The target is a phage protein, and the sequence used here may represent just one of its domains. Its site ran along a helical stretch and took in neighboring loops and strands, offering a mixture of hydrophobic and charged side chains. The starting binder was a 77-residue minibinder that laid two helices against this surface.

Target sequence: MELVNVTNGQIEIQQEALSKLKSFQEYKKEMDKLEKDIKKNILEAMENNGIKSFENDVVKISYVEPYTRTTIDTKLVNELGLMHQLSKETQVKSSVKVTWK

Starting binder sequence: SKEAIKEVINEMFKAFHEFRKLYEKFAKLMKKALSSSDSESSAAEIDEIDDNMKNDFKKFLKKLKKAQKKLIKLMKQ

A model of the two together, with the target as the first chain:
């Protein structure tokens, strides 16, 4: 039995290509996870060293100060059965704004 | 120092930028190869794209982890 003929070879090549495309998506997921970790380290470094912005020929990074916004507390709404009557202020945590050039 | 930290951050983001551009290029080439009607030429091209991407990803991952360690060490000074 040949693993690859014109029809079966096309099928096996398509399966291999799909497997490699899945590998590409896994690489992207791993890079996204690493990017999150590195952004957290960069935020800490900027805060600890008083760096508010950073810019070069490839990227501009700005420290975004914490701010407060009002949202609905769904846990409290569940306790009271009344979502439309409740709101709360939430702290939007510090972040970095990355602008690619 | 502040300047050393800025240099490491710059190194990290430049590496990310380069890798993203390369990943998008390879993803585009992979999609084109999967759409090709010439299955033997496409198979060889797909294998080459996969090998190049694996090698480049490993290089960038290692570079970024080294820069991350440098950054953490500098923050402790």
């Amino acid at each position: 039995m040949e693993l690859v003929n014109v029809t079966n070879g096309q099928i096996e090549i398509q399966q291999e290509a799909l497997s490699k495309l899945k590998s590409f998506q896994e690489y992207k997921k791993e890079m996204d996870k690493l990017e999150k970790d590195i952004k957290k380290n960069i935020l800490e470094a900027m805060e600890n060293n008083g760096i508010k912005s950073f810019e070069n020929d490839v990227v501009k990074i700005s420290y975004v100060e914490p701010y407060t916004r009002t949202t609905i507390d769904t846990k409290l709404v569940n306790e009271l059965g009344l979502m439309h009557q409740l709101s709360k202020e939430t702290q939007v945590k510090s972040s970095v704004k990355v602008t690619w050039k | 120092s502040k300047e050393a930290i800025k240099e490491v951050i710059n190194e990290m983001f430049k590496a990310f930028h380069e890798f993203r551009k390369l990943y998008e290029k390879f993803a585009k080439l992979m999609k084109k190869a999967l759409s090709s009607s010439d299955s033997e030429s496409s198979a060889a091209e797909i294998d080459e794209i996969d090998d190049n991407m694996k090698n480049d990803f490993k290089k960038f991952l290692k570079k970024l982890k080294k820069a991350q360690k440098k950054l953490i060490k500098l923050m402790k000074q």

Every structure and effect described here was computed by prediction, and none was measured. Each step made its substitutions in the current lead, initially the starting binder, and was judged against that lead.

The first step, Ile5Leu+Asp47Pro+Gln68Glu, came out behind in the prediction. The binder could no longer be placed reliably, leaving no new contacts to read. Beforehand, Ile5 had rested on target Asn49, Asp47 had formed a salt bridge with target Lys20, and Gln68 had touched target Ile38 and hydrogen-bonded to Asn41. Proline tends to disrupt a helix, and glutamate would bring charge beside a hydrophobic residue, but neither effect was isolated.

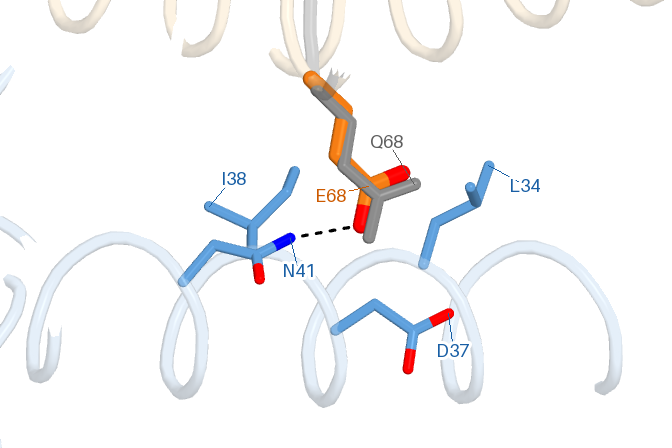
Gln68Glu near target Leu34, Asp37, Ile38 and Asn41, with the old side chain in gray, the new one in orange and target residues in blue. Each close-up shows one of several predicted models, with close polar atoms joined by dashes; the description keeps to bonds found in a majority of the models.

Lys2Ile left the prediction essentially level. Near the start of the first helix, isoleucine lay against target Asn49 and Ile51 just as lysine had, while binder Ile5 and Leu71 lost contacts with target Asn49 and Ile42, respectively. Both side chains offer a hydrocarbon surface, so the positive charge seemed dispensable. Lys2 stayed.

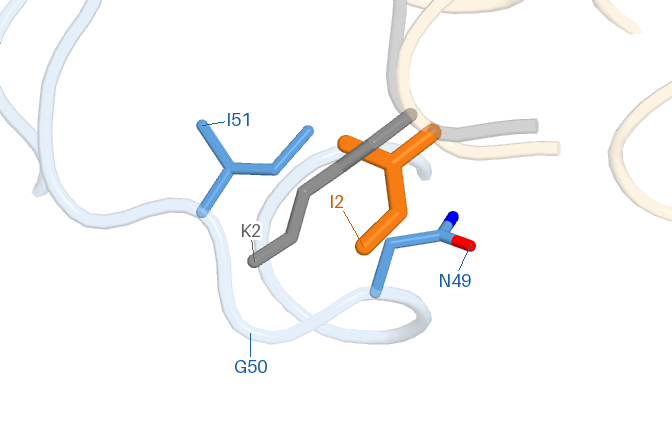
Lys2Ile beside target Asn49, Gly50 and Ile51.

With Phe13Arg+Arg20Lys+Ile46Phe, the design fell behind in the prediction, and its position on the target became uncertain. Binder Phe13 had occupied a hydrophobic patch formed by target Ile42, Val59, Ile61, Val98 and Trp100. Binder Arg20 had paired with target Glu35, and Ile46 had leaned on target Lys20. Burying arginine's charge in that patch was a plausible cost, although the shorter lysine or bulkier phenylalanine could also have contributed.

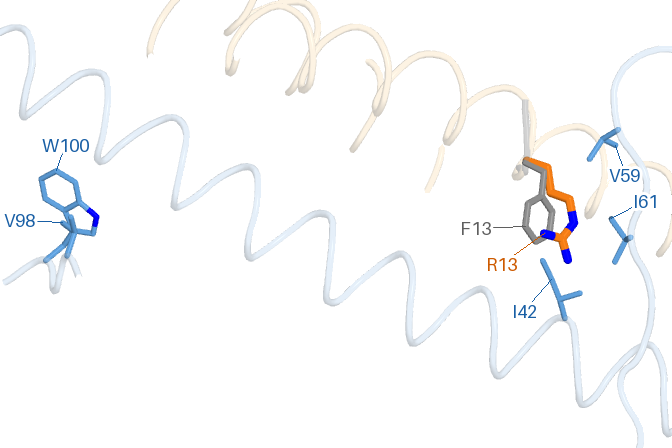
Phe13Arg among target Ile42, Val59, Ile61, Val98 and Trp100.

Lys6Arg+Ile9Gln+Met53Ala came out behind in the prediction, with no dependable model of the complex. All three original residues had covered hydrophobic parts of the target: Lys6 lay on Ile51 and Phe54, Ile9 on Ile42 and Phe54, and Met53 on Phe24 and Tyr27. Polar glutamine and small alanine probably covered such surfaces poorly, but the blame could not be divided.

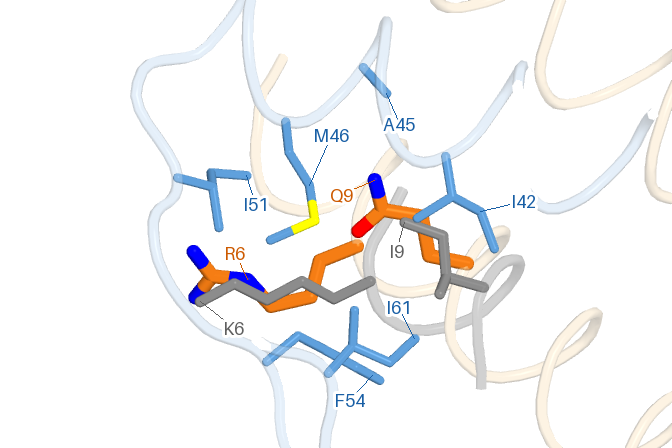
Ile9Gln and Lys6Arg with target Ile42, Ala45, Met46, Ile51, Phe54 and Ile61.

Lys6Leu+Asn10Asp+Ala43Met came out far ahead in the prediction and became the current lead. Leu6 kept lysine's partners, target Ile51 and Phe54, now meeting them without a charge. Asp10 preserved the contact with target Phe54 and the hydrogen bond to Asn56. On the second helix, Ala43 had touched target Ile13, whereas the longer Met43 stretched across Glu16, Ala17 and Lys20. Elsewhere, binder Phe16, Met30 and Leu34 reached target Trp100, Leu21 and Val4, respectively. Better hydrophobic coverage at both ends of the site may explain the gain, though the credit belongs to the set as a whole.

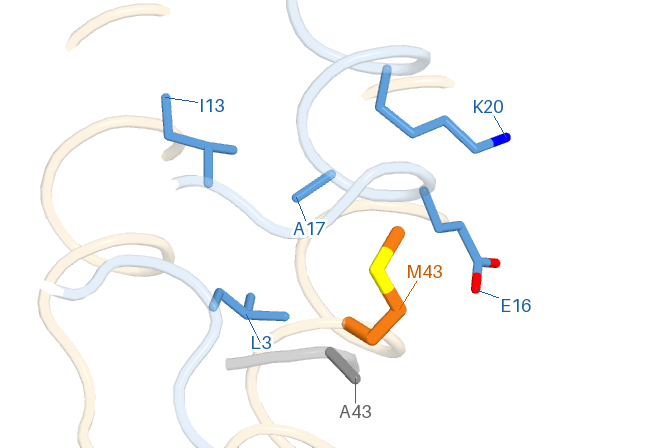
Ala43Met near target Leu3, Ile13, Glu16, Ala17 and Lys20.

The next step, Phe13Leu+Ser42Met+Met53Val, finished about even with the current lead in the prediction and was not kept. Leu13 held most of phenylalanine's patch, giving up target Val98 and adding Phe54. Met42 lost serine's contact with target Leu3, and Val53 retained target Tyr27 but let go of Phe24. In this combination, at least, position 13 could do without an aromatic ring while remaining hydrophobic.

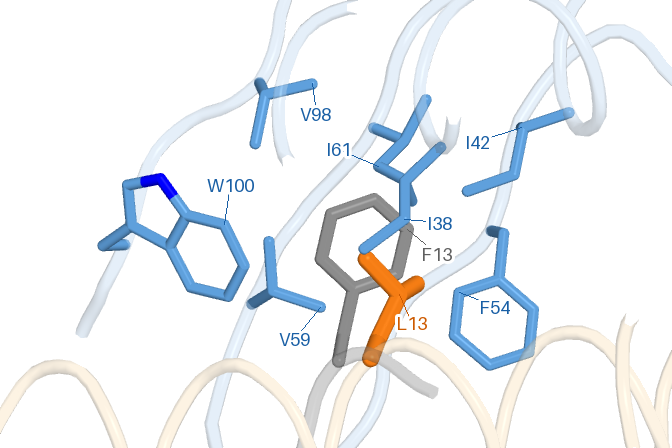
Phe13Leu surrounded by target Ile38, Ile42, Phe54, Val59, Ile61, Val98 and Trp100.

Ile5Lys put the design behind in the prediction. Lysine still rested on target Asn49 and even added a hydrogen bond to it, while distant binder Leu34 lost target Val4. These contacts do not clearly explain the decline. An exposed hydrogen bond competes with water, so it may have offered little in exchange for isoleucine's compact nonpolar surface.

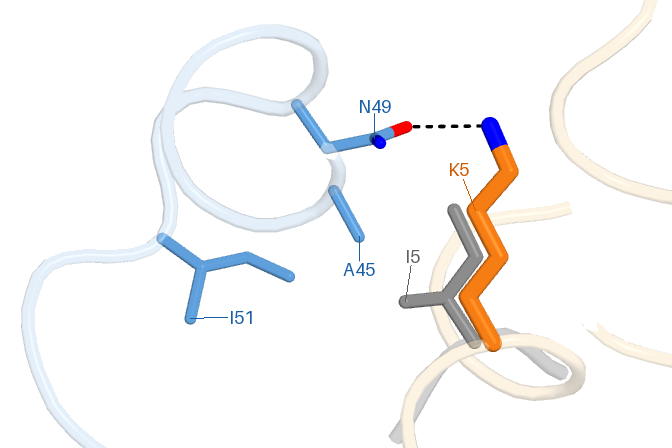
Ile5Lys beside target Ala45, Asn49 and Ile51.

Met12Ile came out ahead in the prediction and was carried forward as the current lead. Both residues, on the first helix, sat against target Ile38. The differences lay elsewhere: binder Phe19 gained target Lys28 and binder Asp50 hydrogen-bonded to target Tyr27, while contacts with target Trp100, Leu3 and Met31 dropped away. The branched, less flexible isoleucine may have seated the helix a little differently, but its own contact does not account for the improvement.

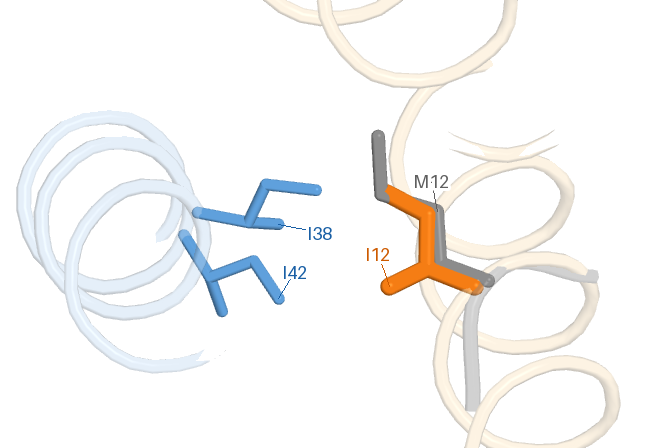
Met12Ile next to target Ile38 and Ile42.

For Phe16Tyr+Ser39Gly+Gln68Met, the prediction placed the design behind the current lead. Binder Phe16 had nestled against target Met31, Leu34, Glu35 and Ile38, whereas tyrosine lost Leu34 and Glu35 and reached Trp100. Gly39 kept a backbone hydrogen bond to target Met1 but lacked serine's side-chain bond and its contact with Leu3. Met68 touched target Asp37 and Ile38, giving up the hydrogen bond to Asn41. Any of these losses could have mattered.

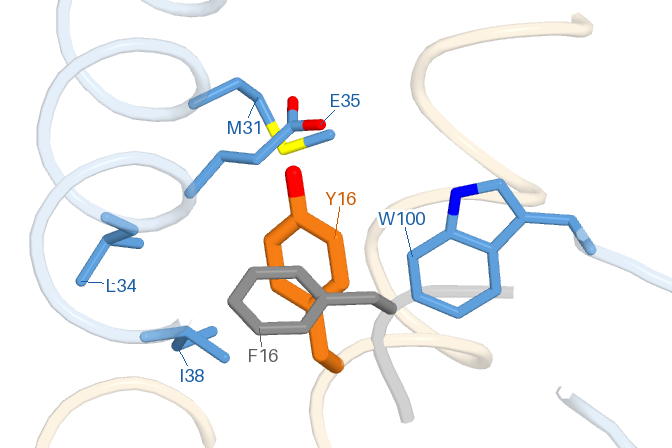
Phe16Tyr, one of three substitutions, with target Met31, Leu34, Glu35, Ile38 and Trp100.

Phe16Tyr by itself came out behind in the prediction. The added hydroxyl hydrogen-bonded to target Glu35 and the backbone of Met31, but the ring, now against Ile38 and Trp100, lost its close fit with Met31 and Leu34. Binder Arg20 also lost its salt bridge to Glu35. The new bonds apparently could not repay the lost packing, and this substitution may have been enough to explain the previous step.

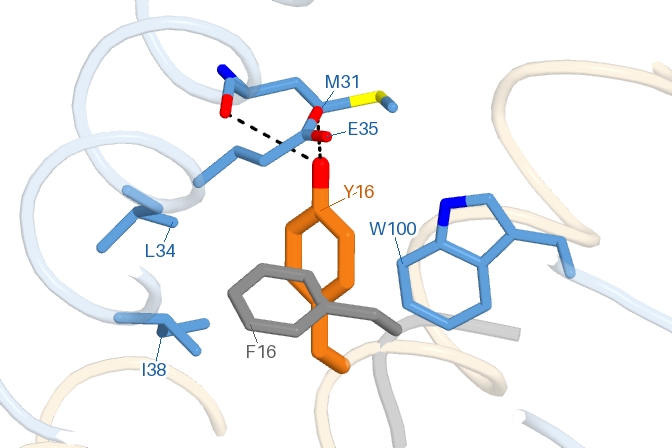
Phe16Tyr alone, near target Met31, Leu34, Glu35, Ile38 and Trp100.

Tyr23Met made no appreciable difference in the prediction, so tyrosine stayed. It had lain on target Phe24 and Lys28 and hydrogen-bonded to the Phe24 backbone. Methionine gave up that bond, kept both neighbors and added target Tyr27. This suggested that nonpolar coverage could stand in for the ring and its hydroxyl at this point on the first helix.

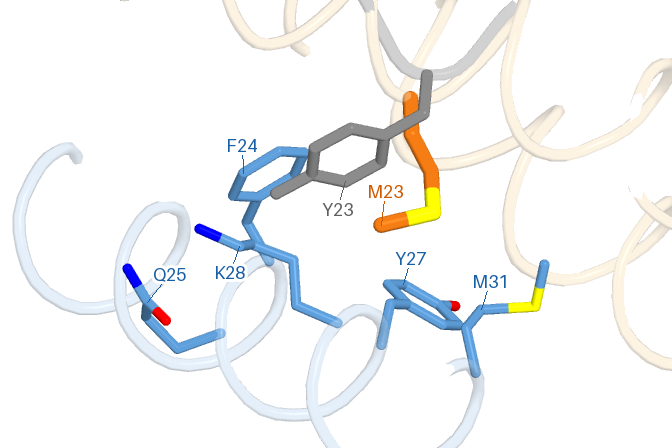
Tyr23Met with target Phe24, Gln25, Tyr27, Lys28 and Met31.

Lys14Arg came out neither ahead nor behind in the prediction and was not adopted. Lysine had only grazed target Asn56, Asp57 and Val58, while the longer arginine formed a salt bridge with Asp57. An ion pair at the edge of an interface, where water screens it, probably adds little.

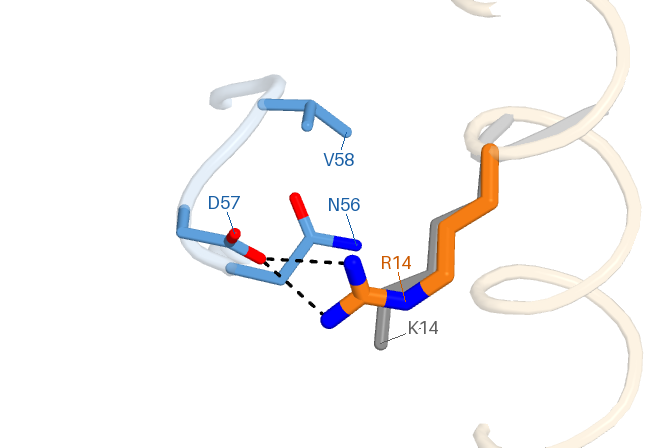
Lys14Arg near target Asn56, Asp57 and Val58.

Tyr23Glu+Glu24Met+Ser42Asn trailed the current lead in the prediction. Glu23 remained against target Phe24 and Lys28, trading tyrosine's backbone hydrogen bond for a salt bridge with Lys28. Binder position 24 had no consistent partner before or after, and Asn42 lost target Leu3. Because methionine had been tolerated at 23, and the Leu3 contact had been lost earlier without evident harm, a charge beside target Phe24 was the likeliest problem, though it was not tested alone.

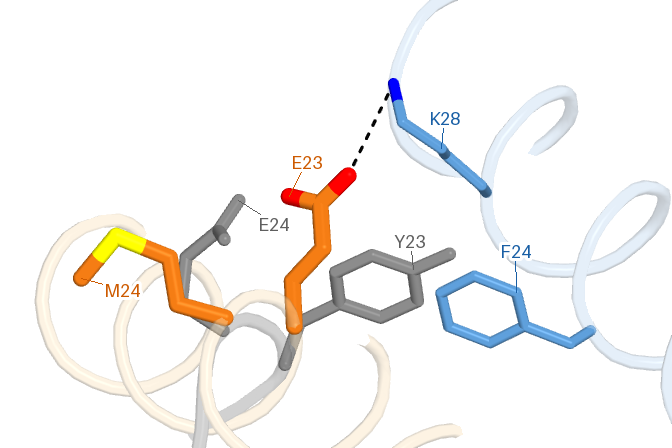
Tyr23Glu and Glu24Met with target Phe24 and Lys28, the old binder superimposed on the new pose.

After Ser42Lys+Leu64Ile+Met75Gln, the prediction stood about where it had, and the current lead was retained. Lys42 did not hold target Leu3. Ile64 kept target Leu34 and Ile38 but lost Met31. Near the end of the second helix, Gln75 stayed on target Ala45 and exchanged methionine's contact with Glu44 for a hydrogen bond to Asn48. These positions seemed forgiving, although small gains and losses may have canceled.

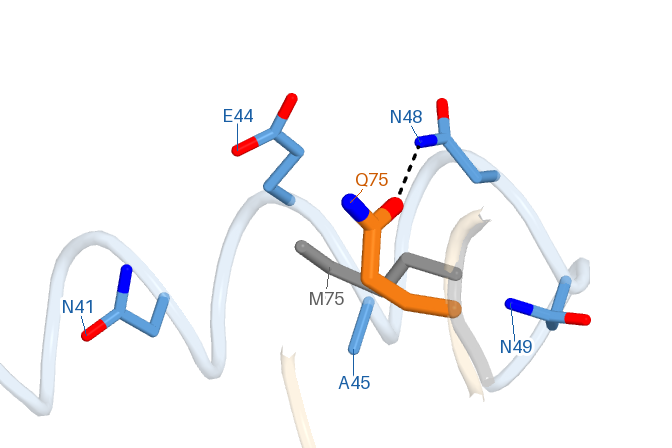
Met75Gln beside target Asn41, Glu44, Ala45, Asn48 and Asn49.

Phe57Val landed behind in the prediction. From the middle of the second helix, phenylalanine had spanned target Tyr27, Glu30 and Met31, whereas valine reached only Tyr27. Binder Leu61 picked up Glu30 and Met31, evidently without making up the difference. The position appeared to need a broad side chain, and valine's weak preference for helices may have added to the cost.

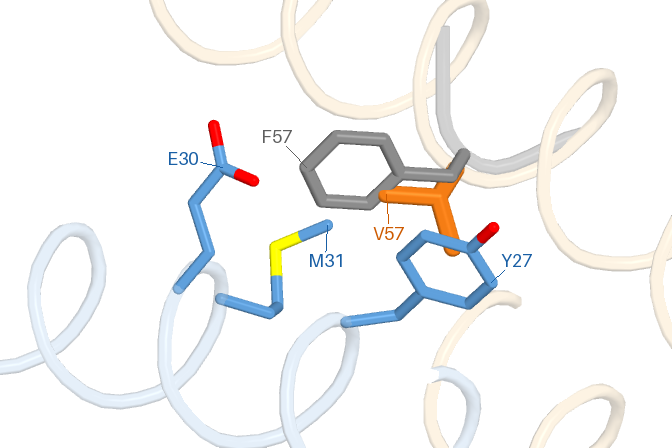
Phe57Val facing target Tyr27, Glu30 and Met31.

The prediction put Ile9Val+Phe19Met+Ile72Val behind the current lead. Val9 retained target Ile42 and Phe54 with a smaller side chain. Met19 kept target Met31 but lost Lys28, and Val72 no longer reached target Asn41. Binder Phe16 also slipped off target Met31. Trimming three hydrophobic residues at once probably loosened the fit, with no single one identifiable as the cause.

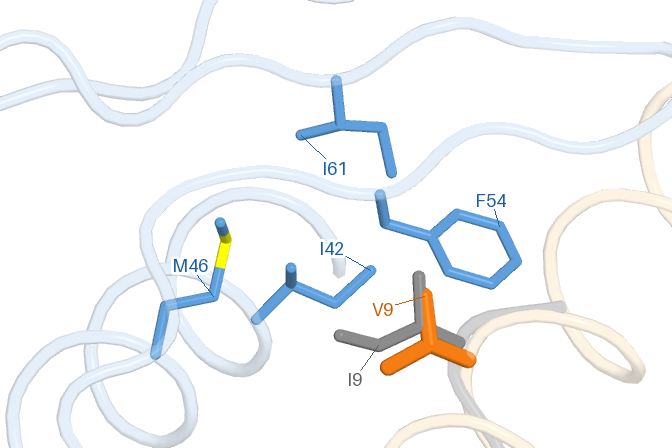
Ile9Val near target Ile42, Met46, Phe54 and Ile61.

Asp47Asn came out level in the prediction and was set aside. Aspartate had formed a salt bridge with target Lys20 while sitting close to the like charge of target Glu16. Neutral asparagine made only glancing contact with either. Removing an attraction and a repulsion together may have left the balance unchanged.

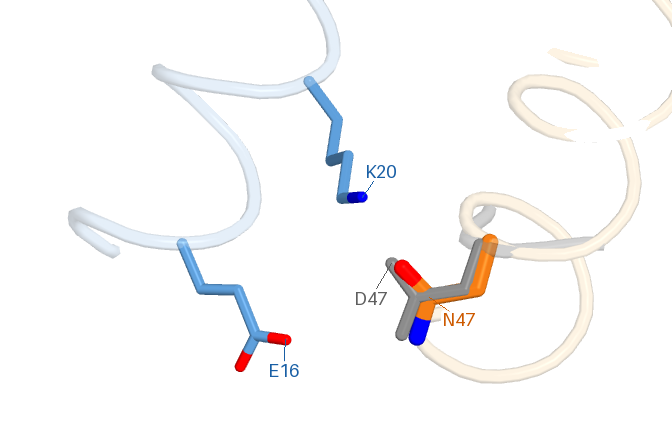
Asp47Asn with target Glu16 and Lys20.

With Phe16His, the design came out behind in the prediction. Histidine lost phenylalanine's contacts with target Met31, Leu34, Glu35 and Ile38 and touched only Trp100, and binder Arg20 again parted from Glu35. Both the larger tyrosine and the smaller histidine had now fared worse, suggesting that this pocket suited a wholly nonpolar ring.

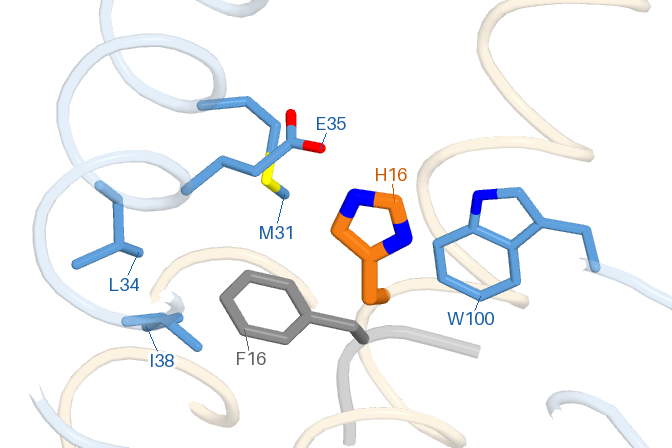
Phe16His near target Met31, Leu34, Glu35, Ile38 and Trp100.

The best design overall carried Lys6Leu+Asn10Asp+Ala43Met together with Met12Ile. It came out far ahead of the starting binder in the prediction, and its interface was modeled with confidence.

Final binder sequence: SKEAILEVIDEIFKAFHEFRKLYEKFAKLMKKALSSSDSESSMAEIDEIDDNMKNDFKKFLKKLKKAQKKLIKLMKQ

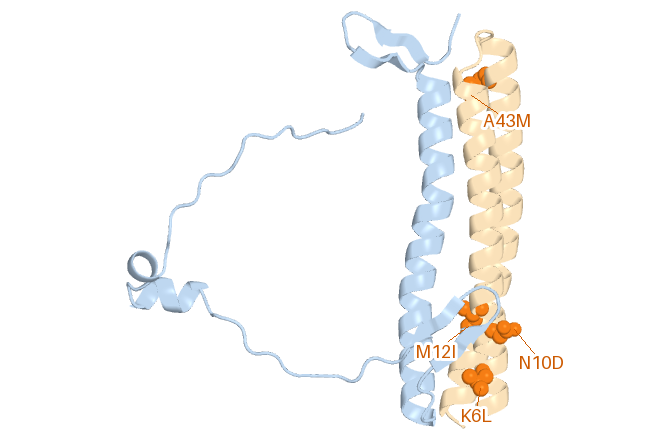
The final complex, with the target in pale blue, the binder in pale orange and the side chains that differ from the start as orange spheres.

For this target, the predictions favored continuous hydrophobic coverage from both binder helices. The clearest preferences were phenylalanine at binder position 16, against target Met31, Leu34 and Ile38, and a large side chain such as phenylalanine at 57, across target Tyr27, Glu30 and Met31. Isoleucine was preferred to methionine at 12 and to lysine at 5. Leu6, Asp10 and Met43 were favored as a group. Evidence from combined substitutions also pointed to keeping Ile9 on target Ile42 and Phe54, phenylalanine or leucine at 13 in the patch around target Val59 and Ile61, and tyrosine or methionine at 23 over target Phe24. Binder positions 2, 14 and 47 tolerated the alternatives tried singly, and 42 and 75 appeared permissive in combination.

The predictions argued against putting polar or charged groups on the hydrophobic patches, shrinking the side chains that covered them and, less certainly, placing proline within a helix. Added hydrogen bonds and salt bridges did not by themselves improve predicted binding, so a designer would do best to preserve the nonpolar fit first.